Scientist: The target is the S1 motif domain of translation initiation factor 2 subunit alpha from Saccharolobus islandicus.

Target sequence: GEILIATVKQVFDYGSYVTLDEYGGLQAFLPWSEVSSKWVKNIRDVLKENRKVVVKVIRVDRRKGTVDVSLK

Starting minibinder: SVYEIPVRDINSGREYTVILHLRDFPGESTLEVYILDSNGEAFAMWKLDAKYVDVDELVREVRSGRIDIDEFKRRMDELKREIEELNQ

The predicted pose of the binder on its target:
């Protein structure tokens, strides 16, 4: 549920890797389903590399070091 | 785990890509399934609770590379409804 500023680093058909500016650039993943509550035909229409976005942390796996975030 | 599997629809002959993306988190694993057309544009998507899905079997079915896209969509719609009932 934590709300953070992130920077878009890589955009794929299935989602985007972002870095969490407030955590020293920790990498997180933004799944395609979490980009918008409206239908998005192509994730690249919404996400551009190096743009800043406001995200919410939705899942954390501390053992694997993985974090998922959402724009919703 | 992400699987990006090219397929051809057996009815139309059109090419699609089926994406299956499994995000494993303790107690929160999800499977996102979606279909991209030849322009890379998504026209269908399902977000499923992965504990009810045999992901390996689904991947094997899609990896045949020739599928009935309309039937696949119907099966995925039904699967989503069934899973939502199980989670109630």
């Amino acid at each position: 549920g934590e709300i953070l500023i992130a920077t878009v680093k890589q955009v794929f058909d299935y989602g985007s890797y972002v870095t969490l500016d407030e955590y020293g650039g920790l990498q997180a993943f933004l799944p395609w389903s979490e980009v918008s509550s409206k239908w998005v035909k192509n994730i690249r229409d919404v996400l551009k590399e190096n743009r800043k976005v406001v995200v919410k942390v939705i899942r954390v796996d501390r053992r694997k070091g993985t974090v998922d975030v959402s724009l919703k | 785990s992400v699987y990006e599997i090219p397929v051809r629809d057996i009815n139309s002959g059109r090419e699609y890509t089926v994406i299956l993306h499994l995000r494993d988190f303790p107690g929160e694993s999800t499977l996102e399934v979606y279909i991209l057309d030849s322009n890379g544009e998504a026209f269908a998507m399902w977000k499923l609770d992965a504990k009810y899905v045999d992901v390996d079997e689904l991947v094997r079915e899609v990896r045949s590379g020739r599928i009935d896209i309309d039937e696949f969509k119907r099966r995925m719609d039904e699967l989503k409804r069934e899973i939502e009932e199980l989670n109630q």

Every structure and binding effect discussed here is computed rather than measured.

Does the binder mutation F43I weaken the interaction with the target?

Colleague: No, the predicted interaction is essentially unaffected, so the start remains the working design. Either side chain, on the binder's fourth strand, only grazes target W39.

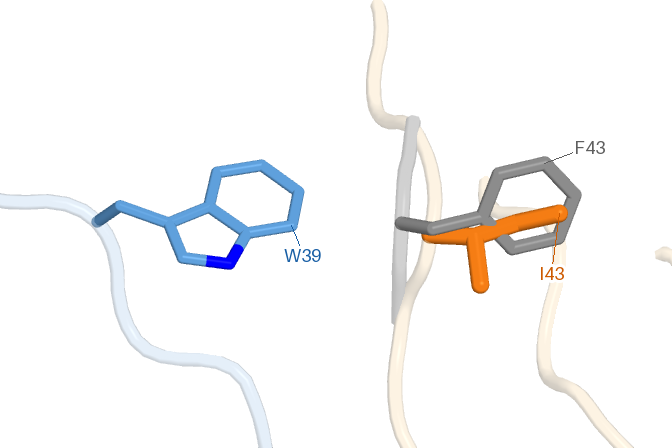
F43I beside target W39, with the old side chain gray, the new one orange and target residues blue. Here and below, any dashes link polar atoms that lie close in one sampled model; only those that persist from model to model count as bonds in the text.

Scientist: Does Y34A/A42I/M45F make this a better binder?

Colleague: No, a far worse one in the predictions, and it is dropped. All three original residues touch target W32, and binder Y34 also hydrogen-bonds to the backbone of target D13 and Y14. The candidate has no reliable placement, so the blame cannot be divided.

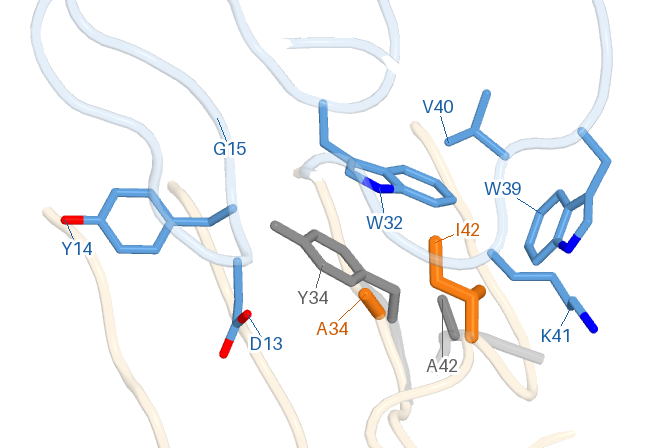
A42I and Y34A overlaid on the earlier pose, near target Y14, W32 and W39.

Scientist: Would P26E/E32Y/K47E bind less well than the working design?

Colleague: Yes, it is predicted to bind less well and is set aside. Binder P26 rests on target D61, binder E32 hydrogen-bonds to target S33, and binder K47 pairs with target E34. The new arrangement is uncertain, but both added glutamates could face repelling acids.

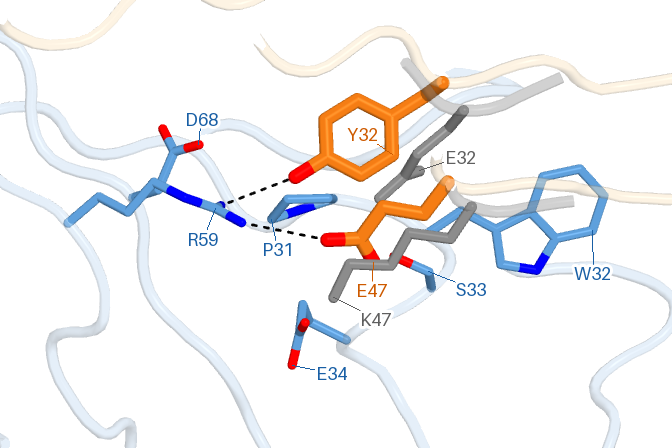
E32Y and K47E near target S33, E34 and R59.

Scientist: Is R23M predicted to strengthen or weaken binding?

Colleague: To weaken it greatly, so arginine stays. From the second strand, binder R23 lies against target F29 and forms a salt bridge with target D68. Methionine is long but uncharged, and the candidate finds no convincing fit, suggesting that the charge pair matters.

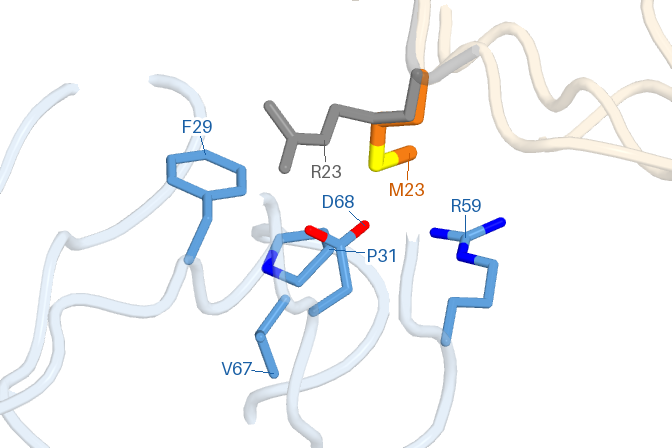
R23M overlaid on the earlier pose, near target F29 and D68.

Scientist: Is binding preserved in F25L/F43M?

Colleague: No, predicted binding is sharply reduced, and neither mutation is kept. Binder F25 spreads across target R59, V60, D61, T66 and D68, whereas binder F43 is peripheral. Leucine may cover that patch poorly, though the new contacts are unresolved and the mutations come together.

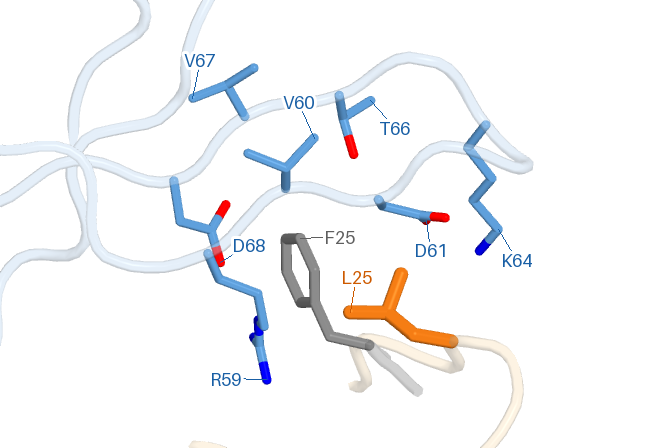
F25L against target R59, V60, D61, T66 and D68.

Scientist: Is E41D/A42L predicted to improve on the working design?

Colleague: Yes, an improvement, and it becomes the working design. In this binder loop, the shorter D41 keeps the salt bridge to target K41 and adds a hydrogen bond to target N42. Binder L42 retains alanine's backbone bond to target K41 while offering more hydrophobic surface to target W32 and W39. Either mutation could be responsible.

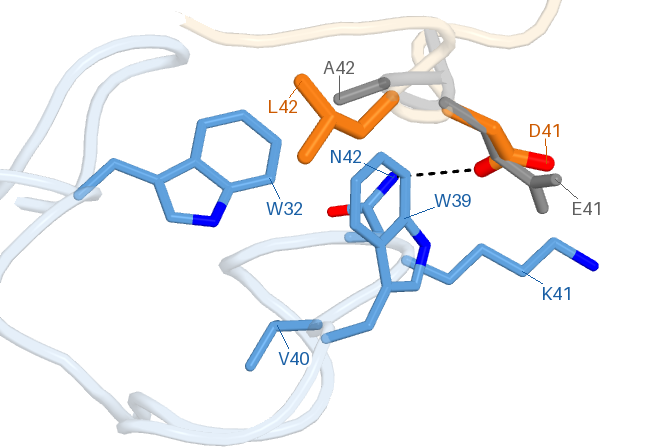
A42L and E41D near target W32, W39, K41 and N42.

Scientist: Does L42I/F43Y weaken the interaction?

Colleague: Yes, it severely weakens the predicted interaction and is discarded. Binder L42 sits against target W32 and W39, with binder F43 at the margin. Isoleucine's branching or tyrosine's hydroxyl might fit badly, but there is no dependable structure to tell.

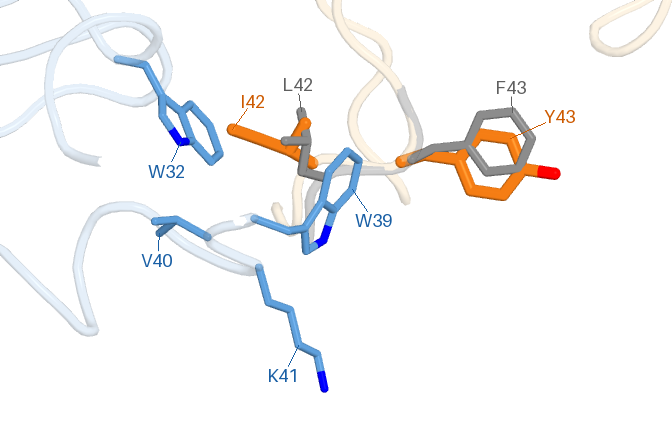
L42I and F43Y overlaid on the earlier pose, near target W32 and W39.

Scientist: Does R23G/F25I make a better binder?

Colleague: No, a much worse one by prediction, so the working design stands. It removes both the salt bridge to target D68 and the ring covering target R59 through D61. Losing these neighboring anchors plausibly explains why it settles into no clear position.

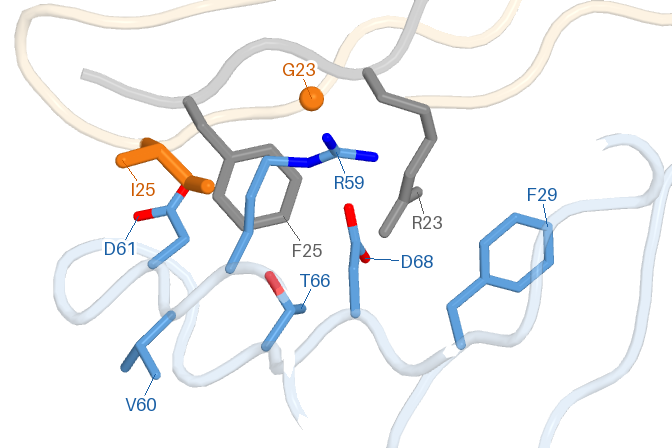
F25I and R23G near target F29, R59, D61 and D68.

Scientist: Would H21L bind less well than the working design?

Colleague: No, it is expected to bind better, and it carries forward. Both residues reach from the second strand to target Y14 and F29, and nonpolar leucine may suit those rings. Contacts also shift elsewhere, with binder F25 picking up target T66.

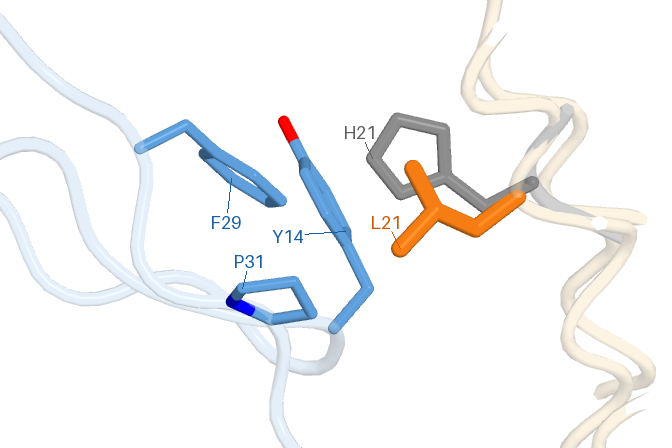
H21L beside target Y14, F29 and P31.

Scientist: Is D24K/K47R predicted to strengthen or weaken binding?

Colleague: To weaken it, so both are left behind. Binder D24 has a salt bridge to target K64, which lysine hardly reaches and may repel. Binder R47 preserves the pairing with target E34, though that does not clear it of blame.

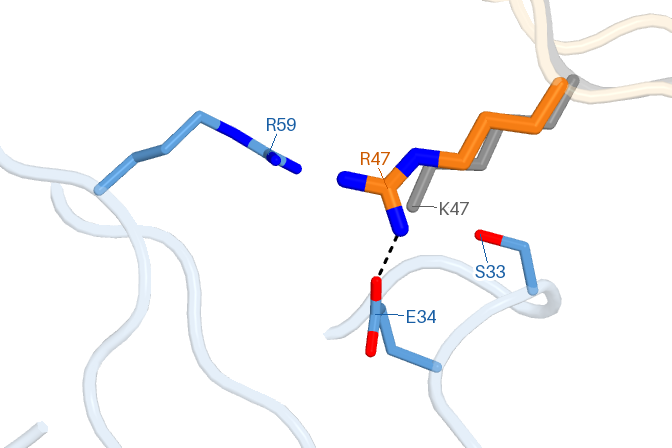
K47R near target S33, E34 and R59.

Scientist: Is binding preserved in L21Y/L42M/F43Y?

Colleague: No, computed binding falls steeply, and the working design is unchanged. The binder gives up leucines at two aromatic patches, target Y14 with F29 and target W32 with W39, and no trustworthy complex emerges. F43Y again accompanies a large loss, but never alone.

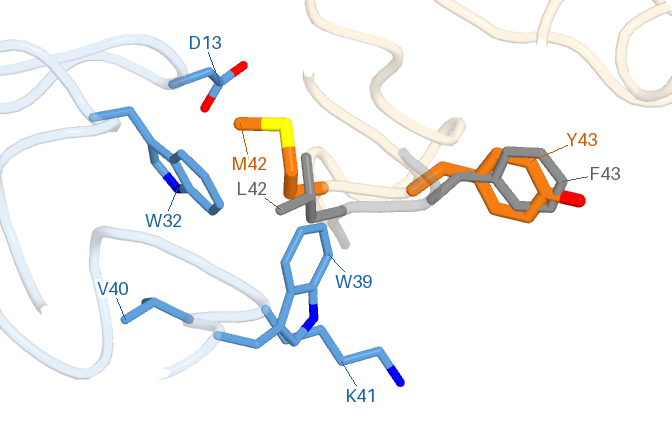
L42M and F43Y near target W32, W39 and K41.

Scientist: Is D24E/F43I a predicted improvement on the working design?

Colleague: Yes, and both mutations are adopted. The contacts don't explain it: binder E24 loses aspartate's salt bridge to target K64, and binder I43 skims target W39 just as phenylalanine does. F43I alone is neutral in the starting design, which hints at D24E, but the background differs.

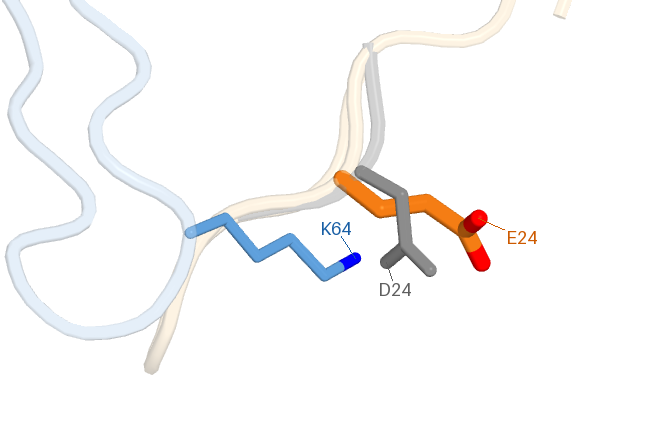
D24E beside target K64.

Scientist: Does P26E/Y34A weaken the interaction?

Colleague: Yes, the modelled interaction is much weaker, and the pair is rejected. Binder E26 puts a negative charge beside target D61, where proline simply rests. Binder A34 loses the ring's contacts with target Y14 and W32. Repulsion and lost packing probably both contribute.

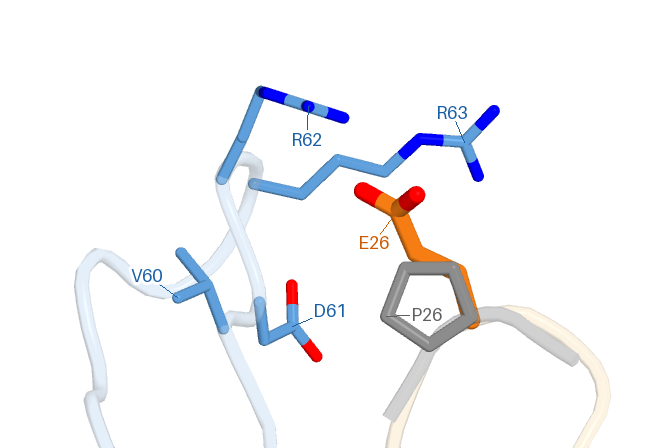
P26E near target V60, D61, R62 and R63.

Scientist: Does R23L/E24A make a better binder?

Colleague: No, it is predicted to be far worse and goes no further. Binder E24 makes little contact, but leucine cannot replace the salt bridge from binder R23 to target D68. Although the new pose is unclear, the result echoes R23M.

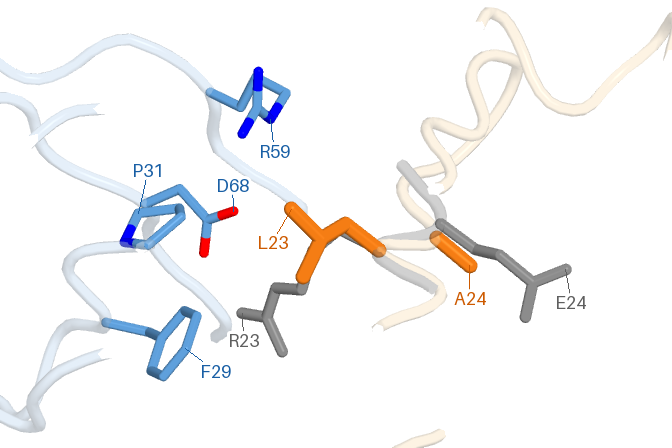
R23L and E24A overlaid on the earlier pose, near target F29 and D68.

Scientist: Would L36R/D41N bind less well than the working design?

Colleague: Yes, less well by prediction, so it is passed over. Binder R36 adds a salt bridge to target D13 but loses leucine's contact with target W32. Neutral binder N41 loses aspartate's salt bridge to target K41 and hydrogen bond to target N42. The new charge pair apparently cannot compensate.

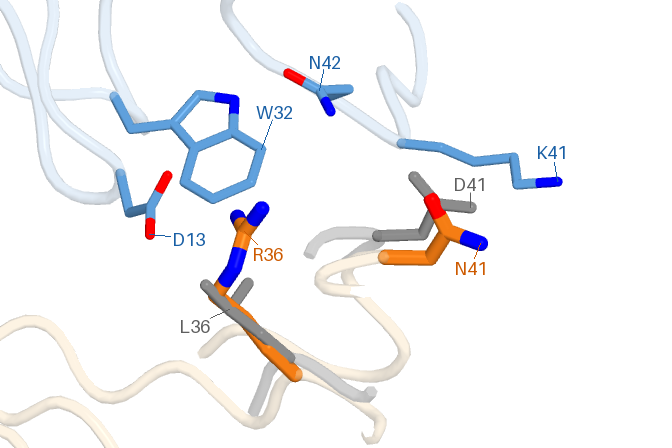
L36R and D41N near target D13, W32, K41 and N42.

Scientist: Is L21H/Y34F/L42V predicted to strengthen or weaken binding?

Colleague: To strengthen it, making this the working design. Binder H21 touches target Y14 and F29, whereas leucine by now reaches only F29. Binder F34 holds target Y14 and W32 without a hydroxyl. The smaller binder V42 keeps both tryptophan contacts and adds a backbone hydrogen bond to target W39, while binder M45 regains both rings. That patch may fit more snugly, but no single mutation earns the credit.

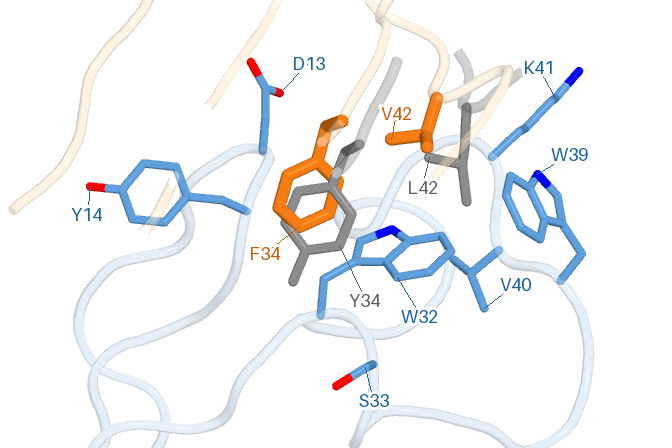
L42V and Y34F near target Y14, W32, W39 and K41.

Scientist: Is binding preserved in H21V/F25R/P26Y?

Colleague: No, predicted binding is greatly reduced, and none is retained. Binder H21 meets target Y14 and F29, while binder F25 and P26 cover the area around target D61. Arginine may substitute poorly for a flat hydrophobic ring, but the candidate cannot be placed reliably.

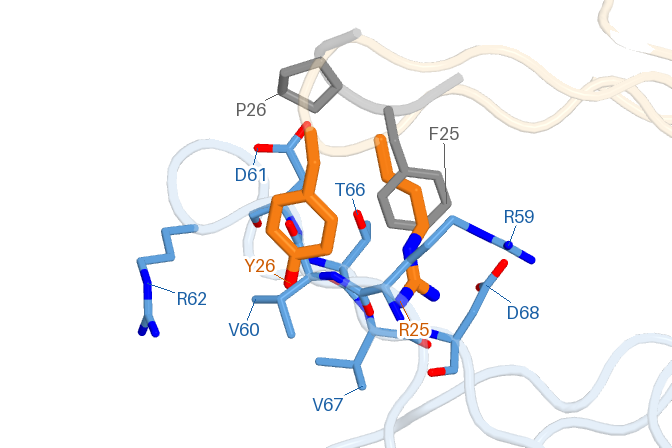
F25R and P26Y overlaid on the earlier pose, near target R59, D61 and D68.

Scientist: Is R23M/M45N predicted to improve on the working design?

Colleague: No, it is a large step backward and is dropped. Its geometry is uncertain, but it removes the charge facing target D68 and swaps the methionine on target W32 and W39 for a short polar residue. R23M alone is already very costly in the starting design.

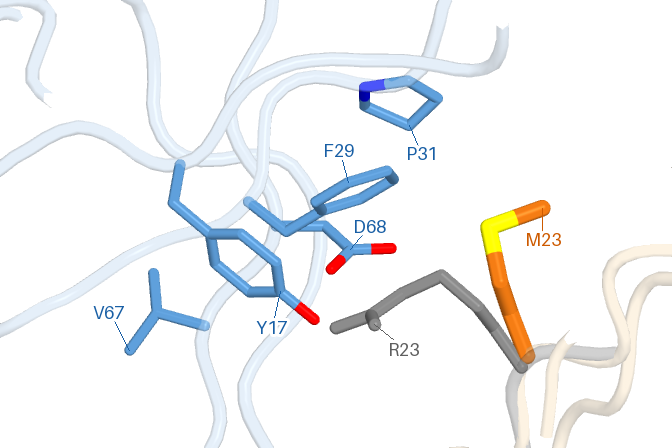
R23M overlaid on the earlier pose, near target Y17, F29 and D68.

Scientist: Does E28S/K47T weaken the interaction?

Colleague: No, predicted binding is about the same, and the working design stays. Salt bridges to target R59 and E34 disappear, but binder S28 and T30 now hydrogen-bond to target R59. Binder T47 also removes a positive charge near that arginine, so gains and losses may cancel.

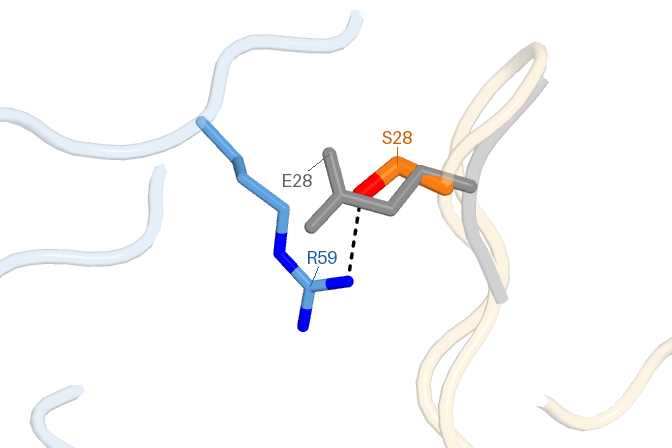
E28S beside target R59.

Scientist: Which design comes out best overall?

Colleague: The one carrying D24E/Y34F/E41D/A42V/F43I, with binder position 21 back to histidine. It is predicted to bind far better than the start, and its interface is modelled with confidence.

Final sequence: SVYEIPVRDINSGREYTVILHLREFPGESTLEVFILDSNGDVIAMWKLDAKYVDVDELVREVRSGRIDIDEFKRRMDELKREIEELNQ

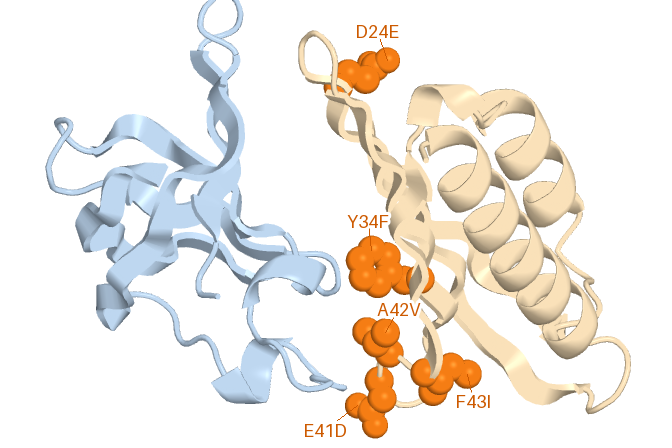
The final complex, with the target pale blue, the binder pale orange and side chains that differ from the start as orange spheres.

Scientist: What does this target want from a binder?

Colleague: The predictions favor arginine at binder position 23, against target F29 and D68, and phenylalanine at 25, across the patch around target R59 and D61. They also favor an aromatic ring at binder 34 for target Y14 and W32, and valine or leucine at binder 42, alongside M45, for target W32 and W39. An acid at binder 41 suits target K41, although the final model shows only packing there. Binder 21 takes histidine or leucine depending on context, and binder 28 and 47 can give up their charges together.

They disfavor replacing binder R23, the clearest lesson because a lone mutation supports it. On the weaker evidence of combined mutations, they also disfavor replacing binder F25, trimming binder 34 to alanine, putting glutamate at binder 26 beside target D61, and pairing isoleucine or methionine at binder 42 with tyrosine at 43.